Scientist: A tryptophan sits amid the helical face that this nanobody is modelled against, on a four helix bundle protein from Bacteroidota.

The target sequence is: MAFSNFKKWAAYAKSFKLATDIFRLSISFPKEEKYSLTDQVRRSSRSVCANLAEAFWKRRYPKHFVSKLTDCAGENAETQVWLDFALQSGYITEESHNALTRQAEEVGRLLTWMMNNPQQFELRK

The starting nanobody is: EVQLVESGGGLVQPGGSLTLSCAASGSIFIINFMAWYRQAPGKKRELVAGIFISGRTYYMDSVKGRFTISRDNAKNSVYLQMNSLRAEDTAVYYCTAYEYDFETGTLSHYWGQGTLVTVSS

Backbone model:
């Protein structure tokens, strides 16, 4: 039970790496964005991780589990939107944008698989 | 495939108001984010305001307090109320939408054709 740790989920590992990469990249963003784009992209990418941790505790209730994973997918999509804005504003290169977008899409595919296969995560009753 | 149709552009005097509308059609998944970009002659396209399906909003600094974005999720429509218009707001305004395909986990980005807003005395 306690040993079944959400930190071992592929979705968690990938979303955590994405959030960390975004944090590092965003250090160089203009100070004008501190309370706007920078704050928003850090928040959304980290929220994927936090919502996965919450989903772990909802595994006993498959509909609640899937609902929380939908929140994860929404935050992951929001992260991609903010990355597009960072590219358009000139804060990141096309190379960085492509790399981060590919990471976000992988997270999205993992989340979608989990939502479509909630039985794989059920606690036995 | 998602199609976006803008309306509401036109000529208005400084200090005036306009409401832009955009309706999305052809969506088979969730429209996660709808937004308005603008492009003035000789300038790059810039994000003006956006709204997520959750209701979270974004505004560029120069429009905060003057522009209000809203959406009708049932109609897949987004609206931009533009008040206290200035000459610097003159641009072609483009509706945009992100559709999330939860079957594949991919996000697709669509653009409208644009509607002209001219702020001139």
């Amino acid at each position: 039970m306690a040993f079944s740790n959400f930190k071992k989920w592929a979705a968690y590992a990938k979303s955590f790496k994405l959030a960390t990469d975004i944090f590092r990249l965003s250090i160089s963003f203009p100070k004008e964005e501190k309370y706007s784009l920078t704050d928003q992209v850090r928040r959304s990418s980290r929220s994927v991780c936090a919502n996965l941790a919450e989903a772990f505790w909802k595994r006993r209730y498959p509909k609640h589990f899937v609902s929380k994973l939908t929140d994860c997918a929404g935050e992951n999509a929001e992260t991609q939107v903010w990355l597009d804005f960072a590219l358009q504003s000139g804060y990141i290169t096309e190379e960085s944008h492509n790399a981060l977008t590919r990471q976000a899409e992988e997270v999205g595919r993992l989340l979608t698989w989990m939502m479509n296969n909630p039985q794989q995560f059920e606690l036995r009753k | 495939e998602v199609q976006l149709v803008e309306s509401g552009g036109g000529l208005v005097q400084p200090g005036g108001s306009l409401t832009l509308s955009c309706a999305a059609s052809g969506s088979i998944f969730i429209i996660n984010f709808m937004a308005w970009y603008r492009q003035a002659p000789g300038k790059k396209r810039e994000l003006v305001a956006g709204i997520f399906i959750s209701g979270r909003t974004y505004y560029m600094d120069s429009v905060k307090g003057r522009f209000t974005i809203s959406r009708d999720n049932a109609k897949n429509s987004v609206y931009l109320q533009m008040n206290s218009l200035r000459a610097e707001d003159t641009a072609v305004y483009y509706c945009t939408a992100y559709e999330y395909d939860f079957e594949t986990g991919t996000l697709s980005h669509y653009w409208g054709q644009g509607t002209l807003v001219t702020v001139s005395s």

Numbering runs sequentially along each chain, without an antibody scheme.

Colleague: Every structure and outcome here is computed, not measured.

Scientist: What does Y to L at position 100, in the binder's CDR3, do?

Colleague: It is expected to help, and this design becomes the running best. Tyrosine touches target A73 and hydrogen bonds to T112. Leucine gives up that bond but covers both A73 and A77, while binder F102 gains target T70. An aliphatic side chain probably suits this nonpolar alanine patch.

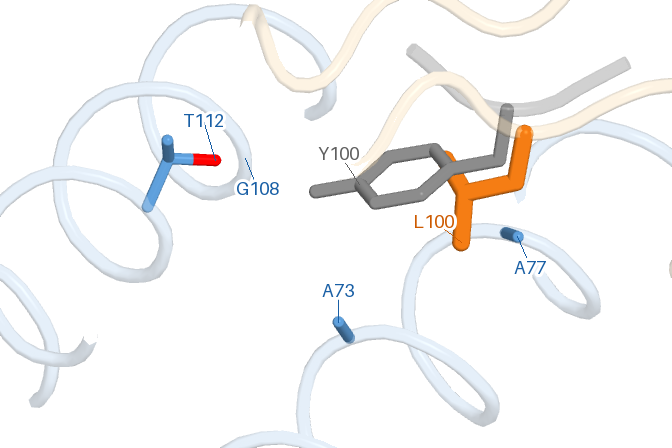
Y to L at position 100 near target A73, A77, G108 and T112, with the old side chain gray, the new orange and target residues blue. The close-ups each come from a single predicted structure, whose polar contacts are dashed; a bond that most other predictions lack is treated as absent in the text.

Scientist: Building on that, Y to F at position 98 and L to V at 100?

Colleague: They are expected to hurt badly. Binder Y98 lies against target V81 and hydrogen bonds to D84, while L100 covers the alanines. The mutations remove a hydroxyl and shorten a side chain, but no reliable complex emerges to show which matters.

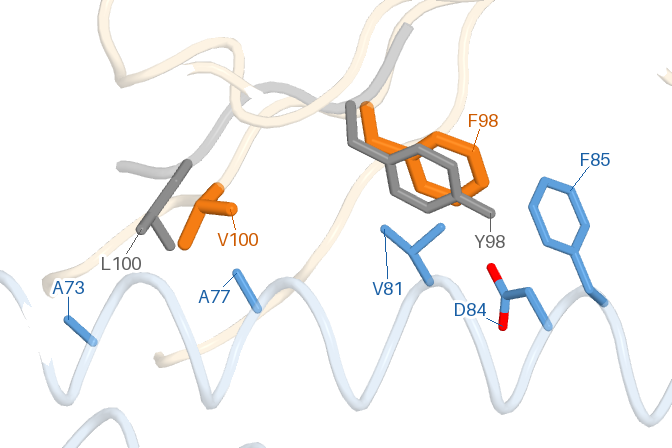
Y to F at position 98 and L to V at 100, near target A73, A77, V81 and D84.

Scientist: And H to N at position 109, in CDR3?

Colleague: Predicted affinity hardly moves, so histidine stays. It only grazes target D84, and asparagine makes no lasting contact, suggesting there is little to lose.

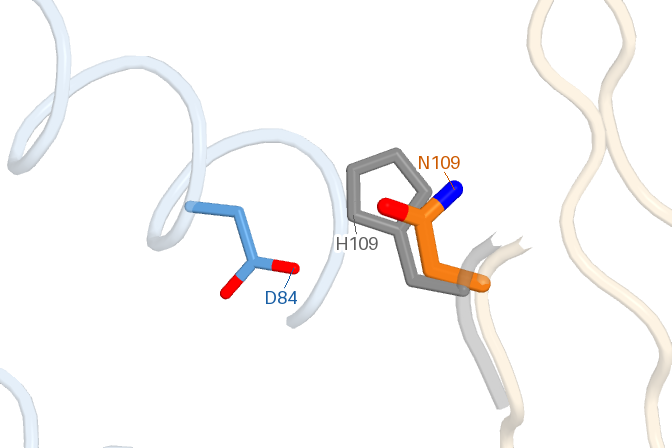
H to N at position 109, beside target D84.

Scientist: What about Y to F at position 58, in CDR2, with F to P at 102, in CDR3?

Colleague: That is expected to reduce affinity sharply. Y58 rests on target W82, and F102 on target T70, A73 and M115; the mutant cannot be placed with confidence. Proline may distort the loop, though neither mutation is tested alone.

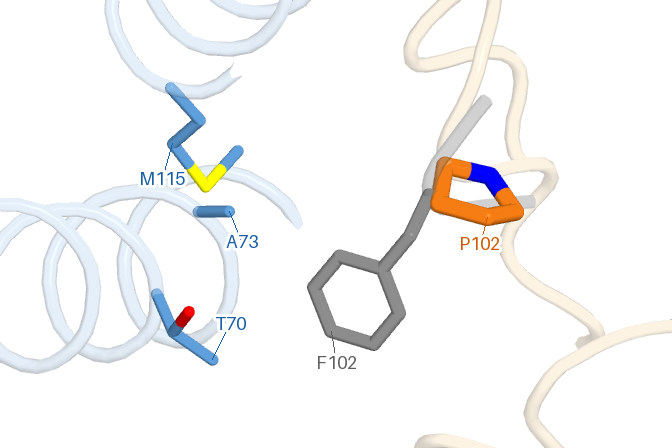
F to P at position 102, near target T70, A73 and M115.

Scientist: R to Q at position 56, in CDR2, with L to D at 100?

Colleague: These are expected to hurt greatly, leaving no dependable binding mode. R56 forms a salt bridge with target E78, despite lying against the positive R43. Glutamine lacks that charge, and aspartate probably suits the target's alanine patch poorly.

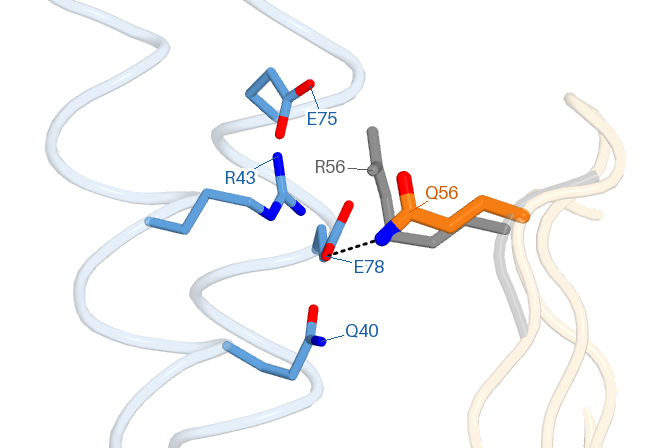
R to Q at position 56, near target Q40, R43, E75 and E78.

Scientist: F to V at position 33, in CDR1, and F to K at 52, in CDR2?

Colleague: Little change is expected, and neither is kept. Valine holds target V81 but loses F85. Lysine trades the ring's contacts with target V81 and W82 for a salt bridge to E78, close to the like-charged R43. Binder R56 loses its own bridge, while Y58 gains target E33 and L37, so gains may offset losses.

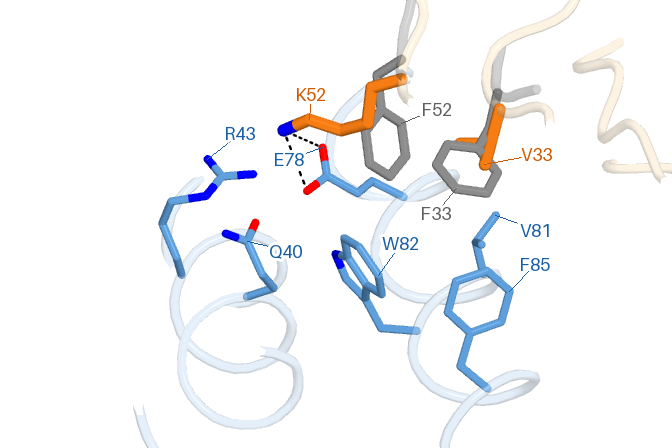
F to K at position 52 and F to V at 33, near target R43, E78, V81, W82 and F85.

Scientist: R to S at position 56 with L to M at 100?

Colleague: The pair is expected to reduce affinity steeply. Serine cannot reproduce arginine's salt bridge to target E78, and flexible methionine replaces leucine over A73 and A77. With no trustworthy structure, the cause stays open.

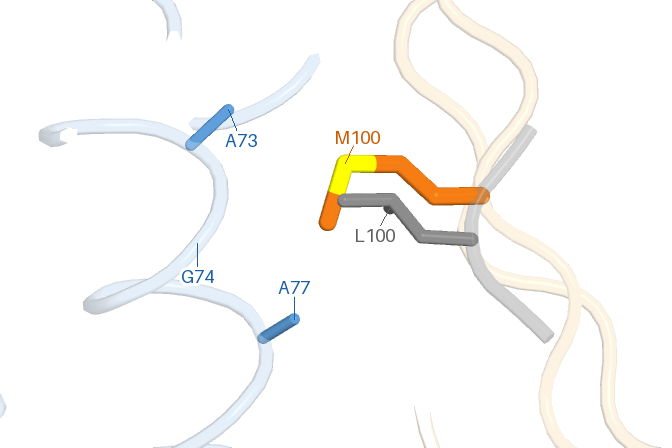
L to M at position 100, near target A73, G74 and A77.

Scientist: How does Y to I at position 98 fare?

Colleague: It is expected to be neutral, and tyrosine stays. Isoleucine loses the hydrogen bond to target D84 and only brushes V81, while binder framework residue Y37 leaves target F85 and Q88. Those contacts appear dispensable.

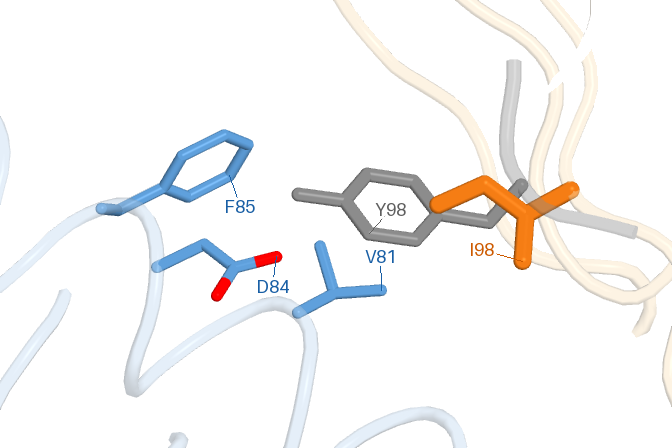
Y to I at position 98, near target V81, D84 and F85.

Scientist: F to Y at position 52 and R to N at 56?

Colleague: Together they are expected to hurt severely. F52 sits against target E78, V81 and W82, and binder R56 pairs with that same glutamate. Adding a hydroxyl while removing the charge may disrupt this cluster, but the new arrangement is uncertain.

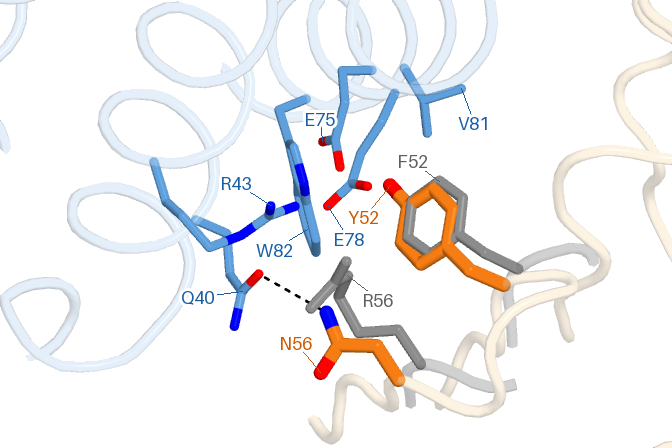
F to Y at position 52 and R to N at 56, near target R43, E78, V81 and W82.

Scientist: F to W at position 33 with L to V at 100?

Colleague: A large loss of affinity is expected, with no convincing docked structure. Tryptophan may crowd target V81 and F85, where phenylalanine fits. However, both designs containing V100 fare badly, so poor reach toward the target's alanines could also explain it.

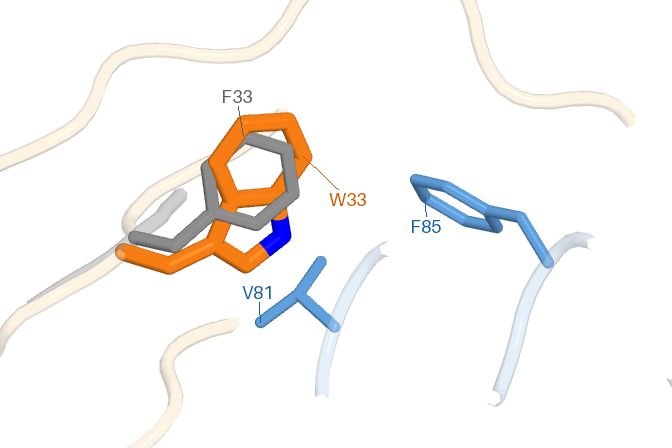
F to W at position 33, near target V81 and F85.

Scientist: F to R at position 52 and L to K at 100?

Colleague: They are expected to hurt considerably, and the binder finds no clear placement. Charges replace nonpolar contacts with target V81 and W82 and with A73 and A77. Since lysine at 52 is tolerated in another pairing, I suspect the charge at 100 more.

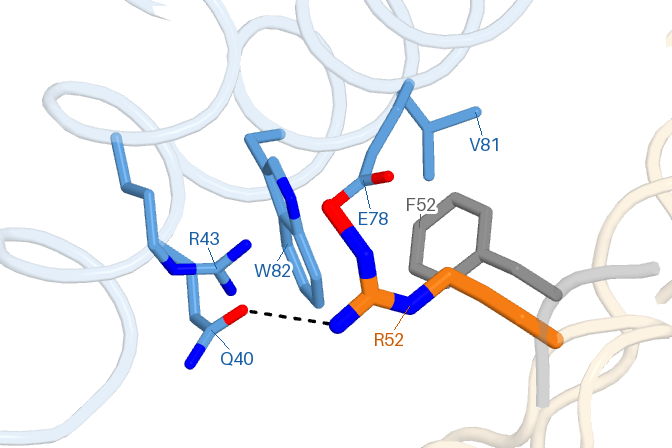
F to R at position 52, near target R43, E78, V81 and W82.

Scientist: What about Y to V at position 98?

Colleague: Expected affinity is about level, so the running best stands. Valine loses tyrosine's hold on target V81 and D84, and binder Y37 again leaves target F85 and Q88. The ring at 98 seems optional.

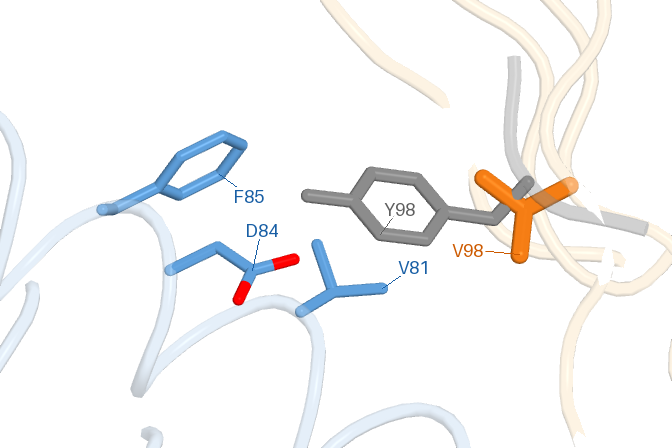
Y to V at position 98, near target V81, D84 and F85.

Scientist: Y to S at position 58 with Y to H at 98?

Colleague: These are expected neither to help nor to hurt, and are not kept. Serine retains target W82 and adds F85, while histidine only skims V81 and D84. Binder Y37 loses its contacts, but new ones, including a backbone hydrogen bond between binder L47 and target Q88, may compensate.

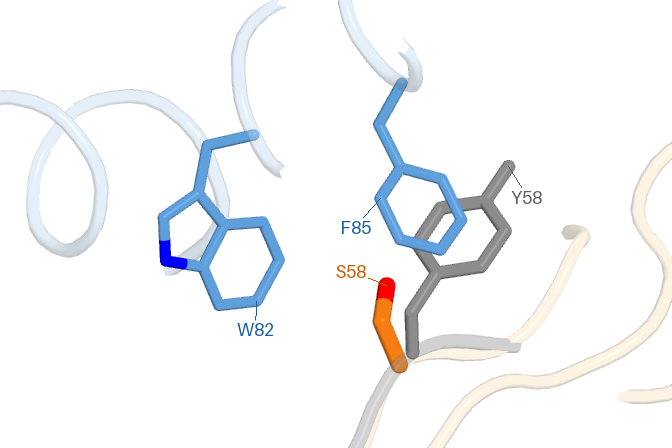
Y to S at position 58 near target W82 and F85, with the old binder laid onto the new pose.

Scientist: F to I at position 33 and H to K at 109?

Colleague: They are expected to enhance affinity greatly, and both join the running best. Isoleucine keeps target V81 and releases F85, which now meets binder A35 and F52 and leaves Y37. Binder R56 also settles against target Q40. Lysine, like histidine, merely grazes target D84. A smaller residue at 33 may let its neighbours fit closer, though neither mutation is isolated.

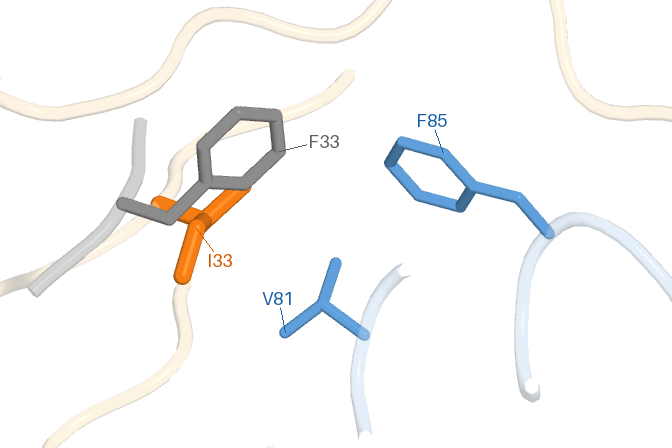
F to I at position 33, near target V81 and F85.

Scientist: L to D at position 100 with L to I at 107, both in CDR3?

Colleague: This design is expected to hurt affinity heavily and has no reliable pose. L100 covers target A73 and A77, and binder L107 covers target A77 and Q80. Burying aspartate there is probably costly, although altered branching at 107 could contribute.

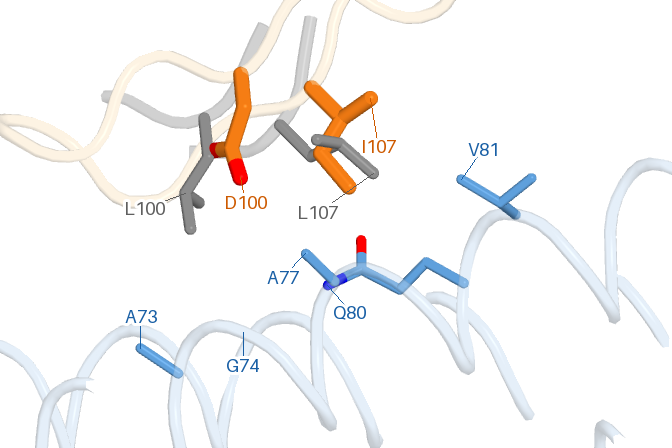
L to I at position 107 and L to D at 100, near target A73, A77 and Q80.

Scientist: Y to R at position 58 and F to L at 102?

Colleague: They are expected to reduce affinity. Arginine keeps target L37, W82 and F85, replaces tyrosine's hydrogen bond to E33 with a salt bridge, and hydrogen bonds to S89. But leucine scarcely reaches target T70, where phenylalanine rests, and binder A35 loses target F85. Lost packing may outweigh the polar gains.

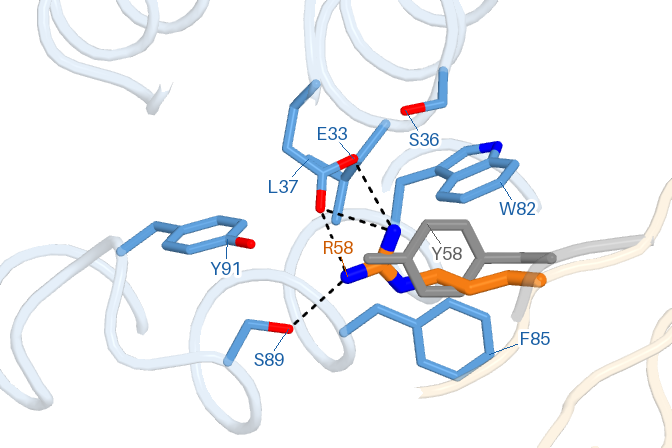
Y to R at position 58, near target E33, L37, W82, F85 and S89.

Scientist: N to Q at position 32 and I to V at 33, in CDR1?

Colleague: The pair is expected to help, and both carry forward. Asparagine has no stable contact, whereas the longer glutamine lightly touches target G74 and A77. Valine keeps isoleucine's contact with target V81, and binder R56 gains target W82. These small shifts do not reveal which mutation is responsible.

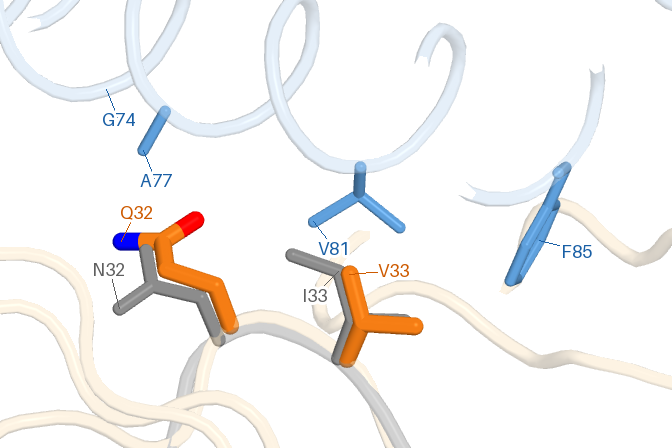
I to V at position 33 and N to Q at 32, near target G74, A77, V81 and F85.

Scientist: F to W at position 52 with Y to I at 58?

Colleague: That is expected to hurt a great deal. Tryptophan touches the same target residues as phenylalanine. Isoleucine keeps target W82 and F85 but loses L37 and the hydrogen bond to E33. That loss, or the bulk at 52, may outweigh binder R56 regaining its salt bridge to target E78.

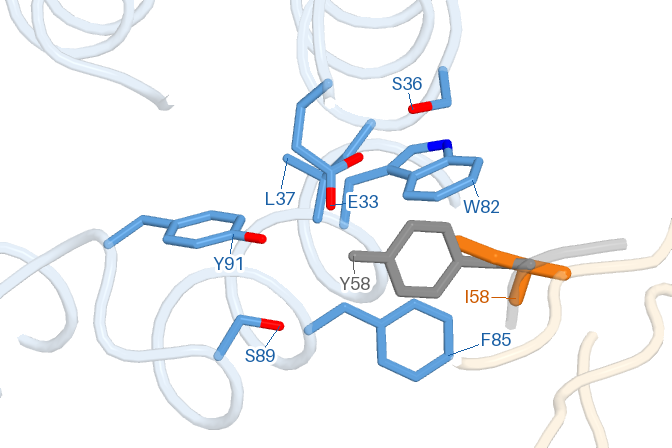
Y to I at position 58, near target E33, L37, W82 and F85.

Scientist: Which design is best overall?

Colleague: The one carrying Q32, V33, L100 and K109, which has a confidently modelled interface and is expected to bind far better than the start.

Its sequence is: EVQLVESGGGLVQPGGSLTLSCAASGSIFIIQVMAWYRQAPGKKRELVAGIFISGRTYYMDSVKGRFTISRDNAKNSVYLQMNSLRAEDTAVYYCTAYELDFETGTLSKYWGQGTLVTVSS

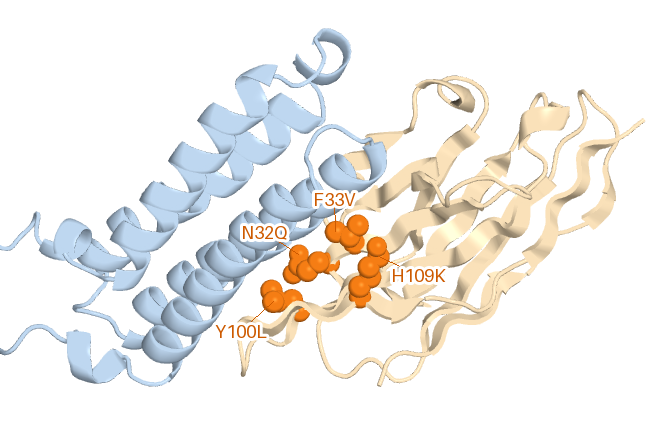
The final complex, with the target pale blue, the binder pale orange and side chains that differ from the start as orange spheres.

Scientist: So what does this target want from a binder?

Colleague: The predictions favor nonpolar cover over two patches. Target V81, W82 and F85 take a compact branched residue at binder position 33, phenylalanine at 52 and framework L47, with Y58 extending to hydrogen bond with target E33. Target A73 and A77 take leucine at binder position 100, flanked by F102 and L107. Arginine at 56, hydrogen bonded to target Q40, seems worth keeping, while binder positions 98 and 109 are more forgiving.

The predictions disfavor charge, valine or methionine at 100, tryptophan at 33 or 52, and replacing R56 or F102. Each of those warnings comes from paired mutations, so the blame on any one residue remains an inference.